# Nanobody substitutions against an ArsR family regulator

The target is an ArsR family transcriptional regulator from the Rhizobium/Agrobacterium group.

Target sequence: MNNISLAEQPDFVETSAALLQAMANPARINILIILAEREVSVGPLSELVGLSQSALSQHLAKLRQAGLVSTRREAHTVYYICKSSAVLRILAILSEFYTKRTFFDT

Starting nanobody, numbered sequentially along the chain: EVQLVESGGGLVQPGRSLTLSCAASGFTVSNSALGWYRQAPGKQRELVAAIFIIYTYYADSVKGRFTISRDNAKNSIYLQMNSLRPEDTALYYCAAGLLREHGREYWGQGTQVTVSS

A model of the two together, with the target as the first chain:
């Protein structure tokens, strides 16, 4: 295997850090878990995550700018969903890690 | 108070199907690692299936035959067991690990599944 220094992989390093930074918040992780399962509009989503709609909108803007969630408009309602393969795989890895800690690390 | 209550066990013939249910109270199944263990007489307890967020686990002996699922509205998990074999005979336990409690496990009382002709 090549032992390529991090300085020689700037796109991977920067892109990976940006993705992780967009996810690195308890509210945003919770939002992503919900949106990975289904579309949700802002009102119901704020109730589900326990945030004001203003605070939720700020988090959604960060996720949308990072490309981790997308929107669909139906009449005057905006729905959010997460179909990012990277997010789904990261959530799956974290889920597996904690499942193994729970059931295999007695 | 955390409680897990299993149901759906019984006597079935080989090749048939059975669905186990586990109703949880005192915590939310959507935010917890949950699973099914089984223990046959004289054997060690084994994890059969588990579910957490979008991750699922199956023991090799049940892959393709058993399916774990979660219903957040009913705060329950299920184990669909197809193509049952005599070696699936065991006491089946629902278990949950709460991350807030450092993965402390909670257990149900178990439900007996007997596969016999």
């Amino acid at each position: 295997m090549n032992n390529i220094s991090l300085a020689e992989q700037p796109d991977f390093v920067e892109t990976s850090a940006a993705l992780l930074q967009a996810m690195a918040n308890p509210a945003r992780i919770n939002i992503l878990i919900i949106l990975a399962e289904r579309e949700v509009s802002v009102g119901p989503l704020s109730e589900l995550v326990g945030l004001s709609q203003s605070a939720l909108s700020q988090h959604l803007a960060k996720l949308r700018q990072a490309g981790l969630v997308s929107t669909r408009r139906e009449a005057h309602t905006v729905y959010y969903i997460c179909k990012s393969s990277a997010v789904l795989r990261i959530l799956a890895i974290l889920s597996e890690f904690y499942t193994k800690r729970t059931f295999f690390d007695t | 108070e955390v409680q897990l209550v299993e149901s759906g066990g019984g006597l079935v013939q080989p090749g048939r199907s059975l669905t186990l249910s586990c109703a949880a109270s005192g915590f939310t199944v959507s935010n917890s690692a949950l699973g099914w263990y089984r223990q046959a007489p004289g054997k060690q307890r084994e994890l059969v299936a588990a579910i957490f967020i979008i991750y699922t686990y199956y023991a090799d002996s049940v892959k393709g035959r058993f399916t774990i699922s979660r219903d957040n509205a009913k705060n329950s998990i299920y184990l669909q067991m197809n193509s049952l074999r005599p070696e699936d005979t065991a006491l089946y336990y629902c278990a949950a690990g709460l991350l807030r409690e450092h993965g402390r496990e909670y257990w149900g009382q178990g439900t007996q599944v007997t596969v016999s002709s």

All structures and binding changes here are computed predictions, not measurements.

1. The first candidate is F52Y+G97T. Binder F52, in CDR2, rests against target S95 and Y98, while G97, in CDR3, grazes target T102 and F103. Carrying both substitutions, the binder is predicted to bind far worse than the starting sequence, which remains the working design. No reliable pose emerges. Either the added hydroxyl or the branched threonine may crowd the interface.

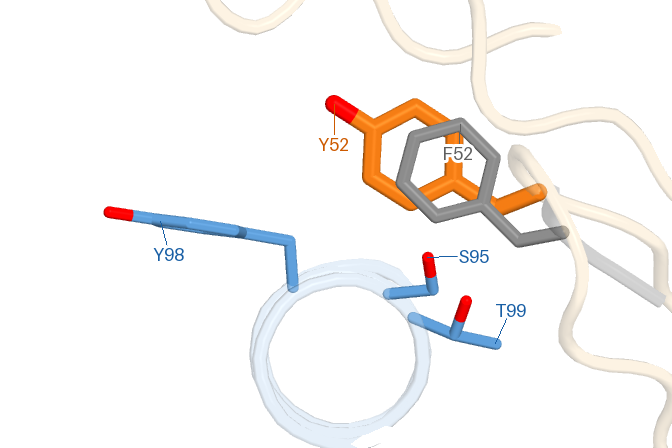
F52Y beside target S95, Y98 and T99, with the old side chain gray, the new one orange and target residues blue. These views use one predicted model apiece and draw its polar contacts as dashes; the discussion ignores those that don't recur across predictions.

2. Y55W changes a CDR2 tyrosine that lies along the helical target residues S95, E96 and T99. Against the target, this variant is predicted to perform worse than the working design. Its placement is uncertain, but the larger indole may fit poorly where the phenol sat.

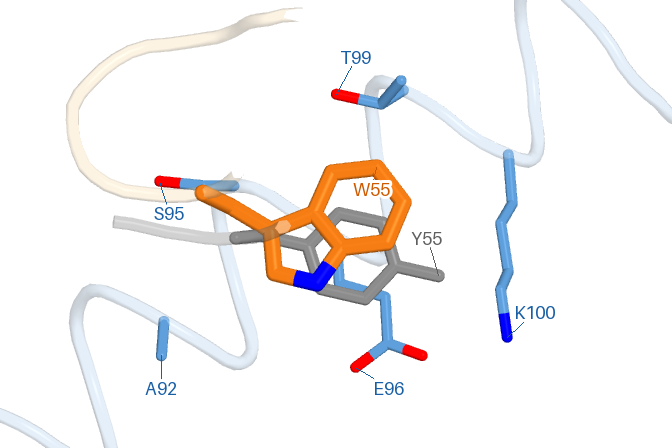
Y55W with target S95, E96 and T99.

3. A33D+I53Y alters binder A33, which meets target T102 and F103 from CDR1, and binder I53, which meets target I33 and S95. Should the binder carry both, its affinity is expected to fall sharply. The new contacts cannot be assigned. Burying a carboxylate beside a phenyl ring is plausibly costly, though the bulky tyrosine could also contribute.

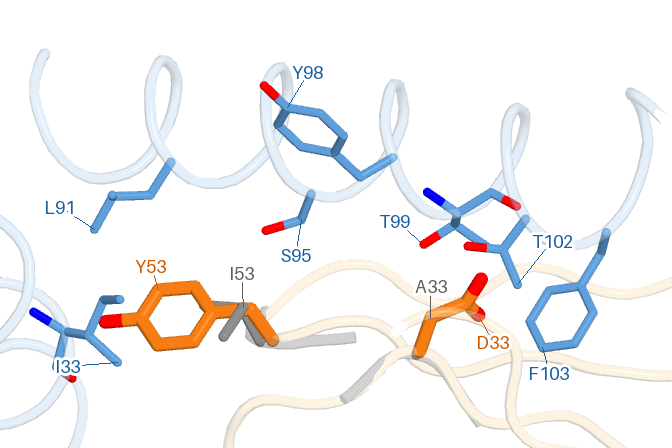
A33D+I53Y laid onto the earlier pose, with target I33, S95, T102 and F103.

4. I54L+Y55G replaces binder I54, which contacts target L91 and A92, and the tyrosine lying against target S95, E96 and T99. Versus the working design, the pair is predicted to bind far worse. The model settles on no dependable complex. Glycine removes the ring and may loosen CDR2, but this candidate cannot separate the two effects.

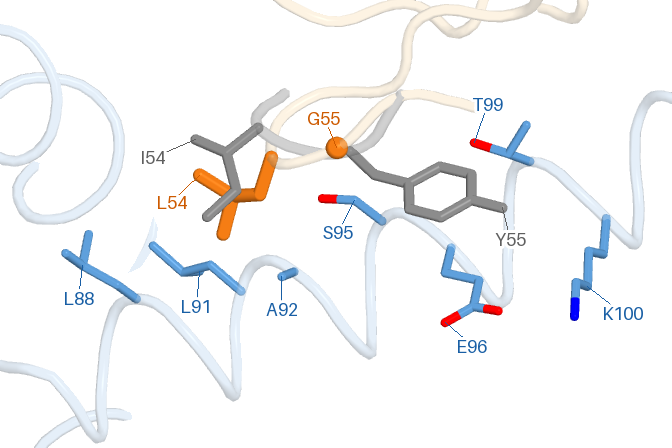
I54L+Y55G laid onto the earlier pose, with target L91, A92, S95, E96 and T99.

5. Y55R puts a positive charge where the tyrosine meets target S95, E96 and T99. Carrying it, the binder is computed to bind much more weakly than the working design. No trustworthy pose supports a salt bridge to target E96, and a flexible charged chain probably replaces a flat ring poorly.

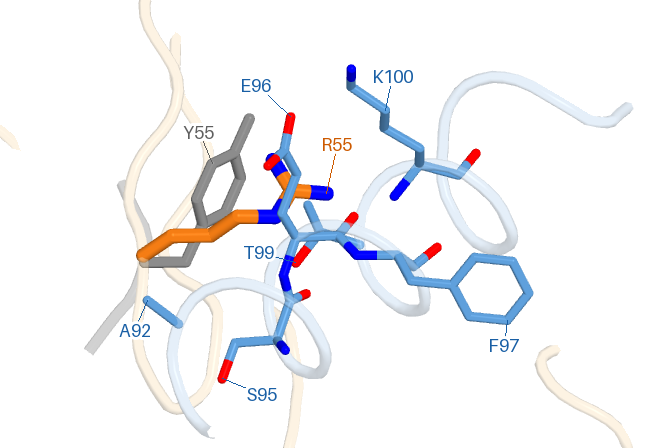
Y55R laid onto the earlier pose, with target S95, E96, T99 and K100.

6. Y55N offers a small amide to the same target residues, S95, E96 and T99. The variant is predicted to perform far worse than the working design. Its geometry is unresolved. Asparagine can form hydrogen bonds but is probably too short to cover this stretch of helix.

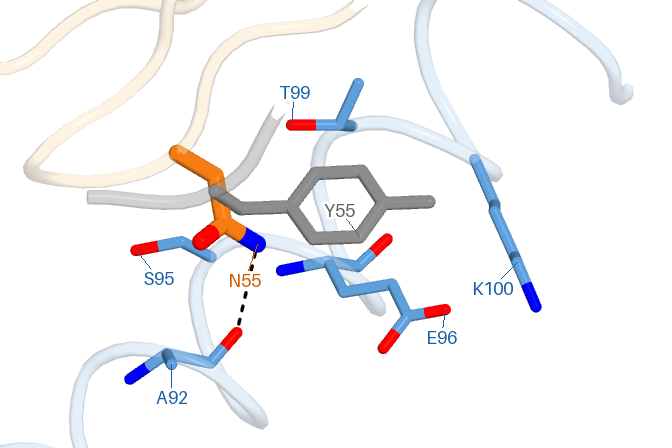
Y55N with target S95, E96 and T99.

7. Y55L exchanges the ring over target S95, E96 and T99 for an aliphatic branch. Should the binder carry it, predicted affinity drops steeply. Again the pose is uncertain. Since tryptophan costs less than arginine, asparagine or leucine, the site appears to prefer an aromatic face, ideally of tyrosine's size.

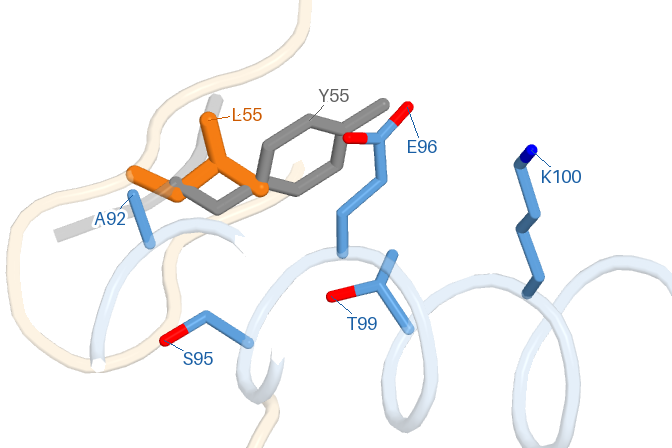
Y55L with target S95, E96 and T99.

8. A33L enlarges the binder alanine that sits against target T102 and F103. Versus the working design, A33L binds worse in the model. It yields no reliable contacts, but a loss with another nonpolar residue suggests there is little room beyond a methyl group.

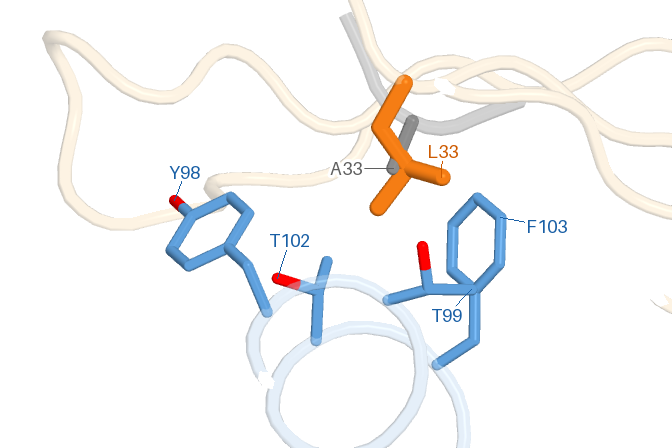
A33L with target Y98, T99, T102 and F103.

9. G97T+E105S changes two CDR3 residues, each in faint contact with target T102 and F103. Carrying the pair, the binder is predicted to bind far worse than the working design, and it cannot be placed with confidence. Both candidates containing G97T fare badly, so glycine's size or backbone freedom may matter, although neither isolates it.

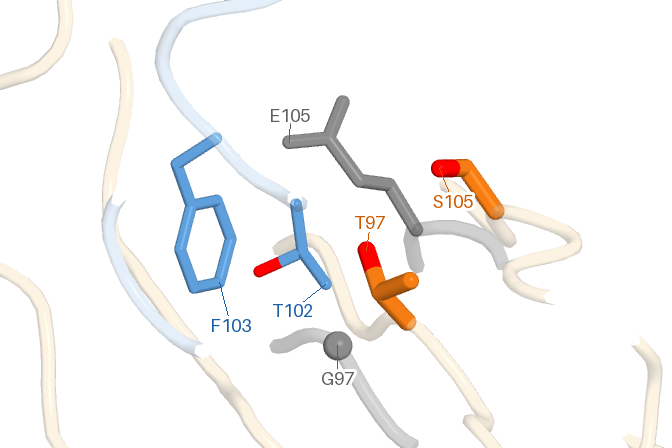
G97T+E105S with target T102 and F103.

10. F52S+A95Y removes the binder ring contacting target S95 and Y98 and enlarges binder A95, which just reaches target F103. This variant's predicted performance is far below that of the working design. With no credible pose, lost aromatic packing and crowding near target F103 are both possible causes.

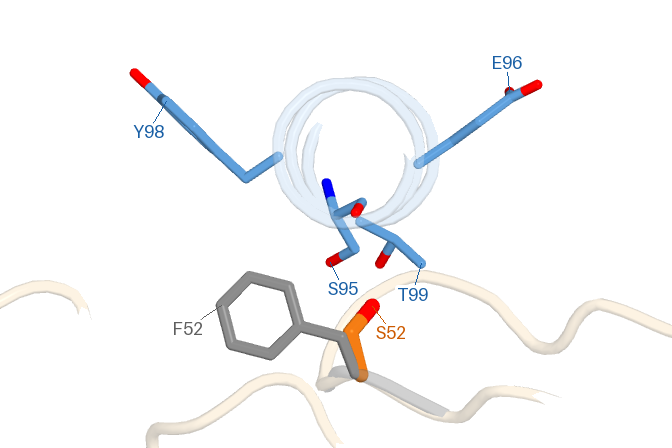
F52S laid onto the earlier pose, with target S95, E96, Y98 and T99.

11. I53H+I54L changes adjacent CDR2 isoleucines, the first against target I33 and S95, the second against target L91 and A92. Should the binder carry both, its affinity is expected to rise, and this becomes the working design. Binder H53 retains contact with target I33. L54 keeps both nonpolar partners and gains a backbone hydrogen bond to target S95. Losing the β-branched side chains may let the loop seat better, though neither substitution can claim the gain alone.

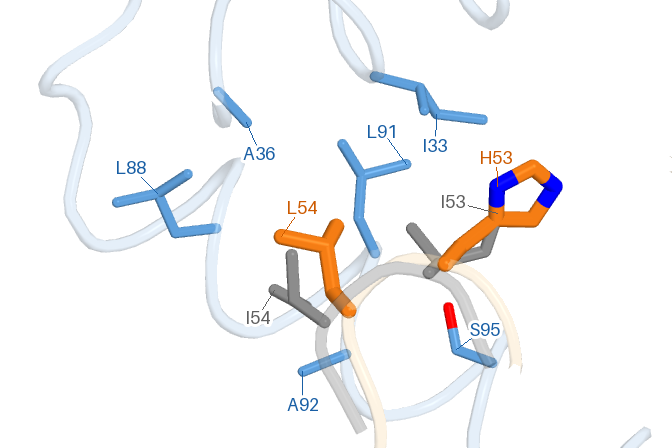
I53H+I54L with target I33, L91, A92 and S95.

12. A95Y+E105W places large aromatics at binder A95, which skims target F103, and E105, which skims target T102 and F103. Versus the new working design, the pair is predicted to bind far worse. W105 lies against both target residues and hydrogen-bonds to the T102 backbone, but Y95 makes only marginal contact and the pose shifts. The combined bulk may displace the binder, outweighing the local gains.

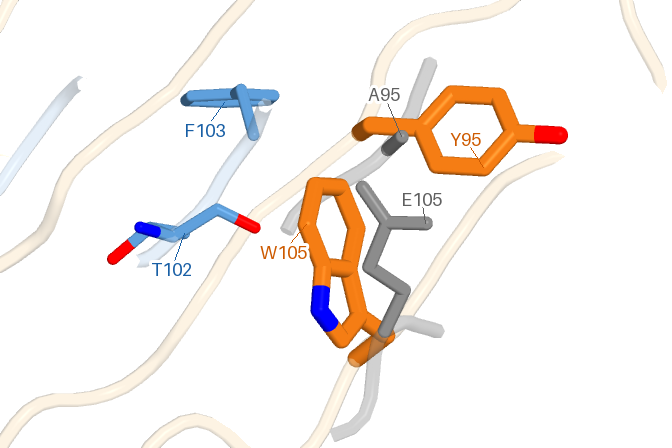
A95Y+E105W with target T102 and F103.

13. H102P replaces a CDR3 histidine that has no persistent target contact. Carrying it, the binder is predicted to bind better, and the proline joins the working design. P102 only brushes target R101, and a salt bridge between binder R70 and target E37 is lost, so the contacts do not explain the gain. Proline may restrain the loop in a useful shape.

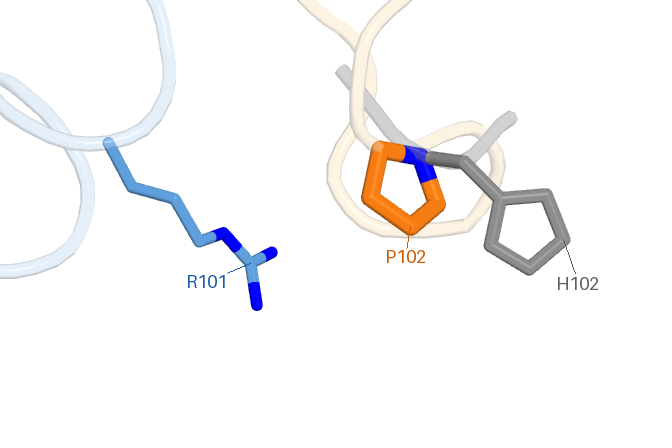
H102P with target R101.

14. P102W swaps that proline, in light contact with target R101, for an indole. Against the target, the variant is predicted to perform worse than the working design, so proline stays. W102 makes fuller contact with target R101, which suggests that loop conformation matters more here than added surface.

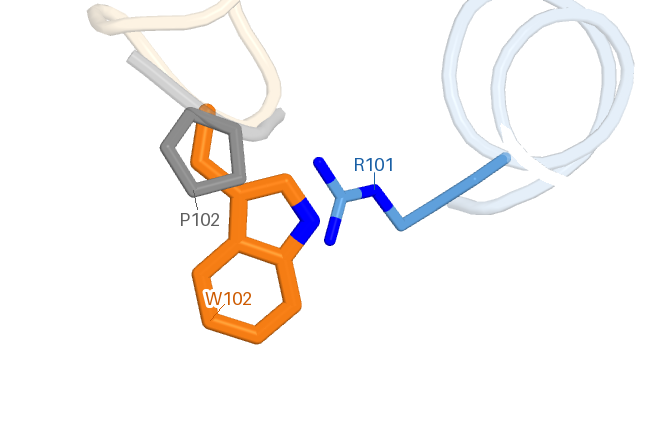
P102W with target R101.

15. L54M lengthens the binder residue that meets target L91 and A92 and bonds through its backbone to target S95. Should the binder carry it, computed affinity falls. M54 preserves these interactions and also reaches target I33, so lost contacts are not the explanation. Ordering the more flexible methionine may cost more than its reach returns.

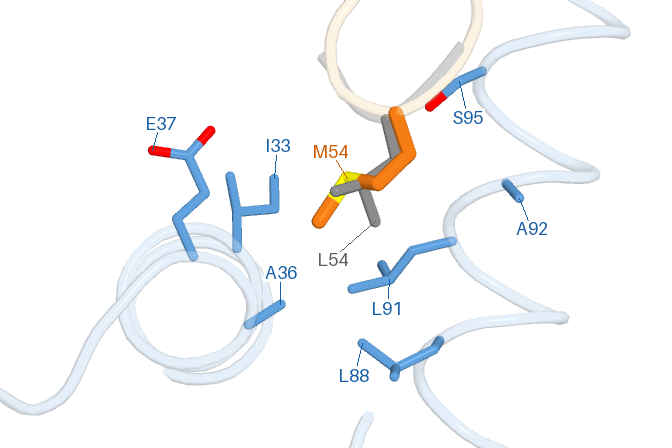
L54M with target I33, L91, A92 and S95.

16. L54G strips away the side chain facing target L91 and A92. Versus the working design, it is predicted to bind far worse. G54 keeps only a glancing contact with target S95, without the hydrogen bond, and binder H53 loses its contact with target I33. Leucine, which is retained, seems to anchor this part of CDR2.

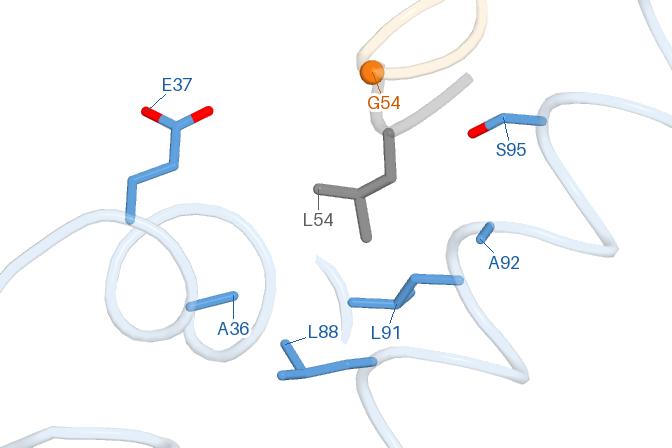
L54G with target L88, L91, A92 and S95.

17. E105L makes a nonpolar residue of the binder glutamate at the edge of target T102 and F103. Carrying it, the binder is predicted to bind better than the working design, and the substitution is kept. L105 settles against target F103, binder A33 regains contact with that ring, and the salt bridge from binder R70 to target E37 returns. Leucine probably suits the phenyl ring better than a carboxylate does.

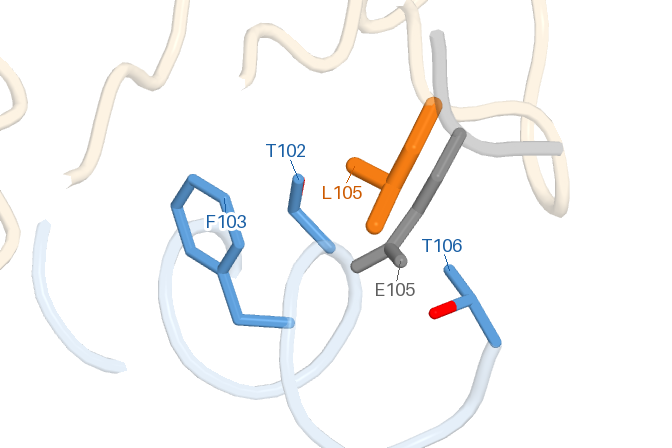
E105L with target T102, F103 and T106.

The highest-ranked design carries I53H+I54L+H102P+E105L. It is predicted to bind far better than the start, with moderate confidence in its modelled interface.

Final sequence: EVQLVESGGGLVQPGRSLTLSCAASGFTVSNSALGWYRQAPGKQRELVAAIFHLYTYYADSVKGRFTISRDNAKNSIYLQMNSLRPEDTALYYCAAGLLREPGRLYWGQGTQVTVSS

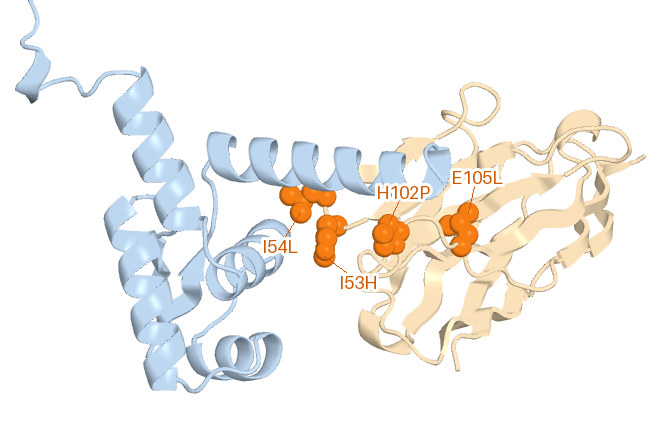
The final complex, with the target pale blue, the binder pale orange and the side chains that differ from the start as orange spheres.

The predictions favor a binder that covers this largely helical site with closely fitted aromatic and nonpolar groups. In CDR2, that means F52 against target S95 and Y98, and tyrosine at 55 across target S95, E96 and T99. It also means leucine at 54 against target L91 and A92, with its backbone bonded to target S95, paired with H53 beside target I33.

Target F103 is best surrounded by a small residue at binder 33 and leucine at 105, together with binder Y37, L47 and A50. Binder L47 and Y57 meet target F104, L99 meets target Y98 and R101, and R70 pairs with target E37, although none of these four positions is varied. At binder 102, proline is preferred, probably for loop shape.

The predictions disfavor replacing binder Y55, putting leucine at 33, or exchanging L54 for glycine or methionine. Paired substitutions that alter F52, add charge at 33, or enlarge binder A95 or G97 also rank poorly, though the individual causes are unresolved. Extra contact alone, as with M54 and W102, does not ensure better predicted binding.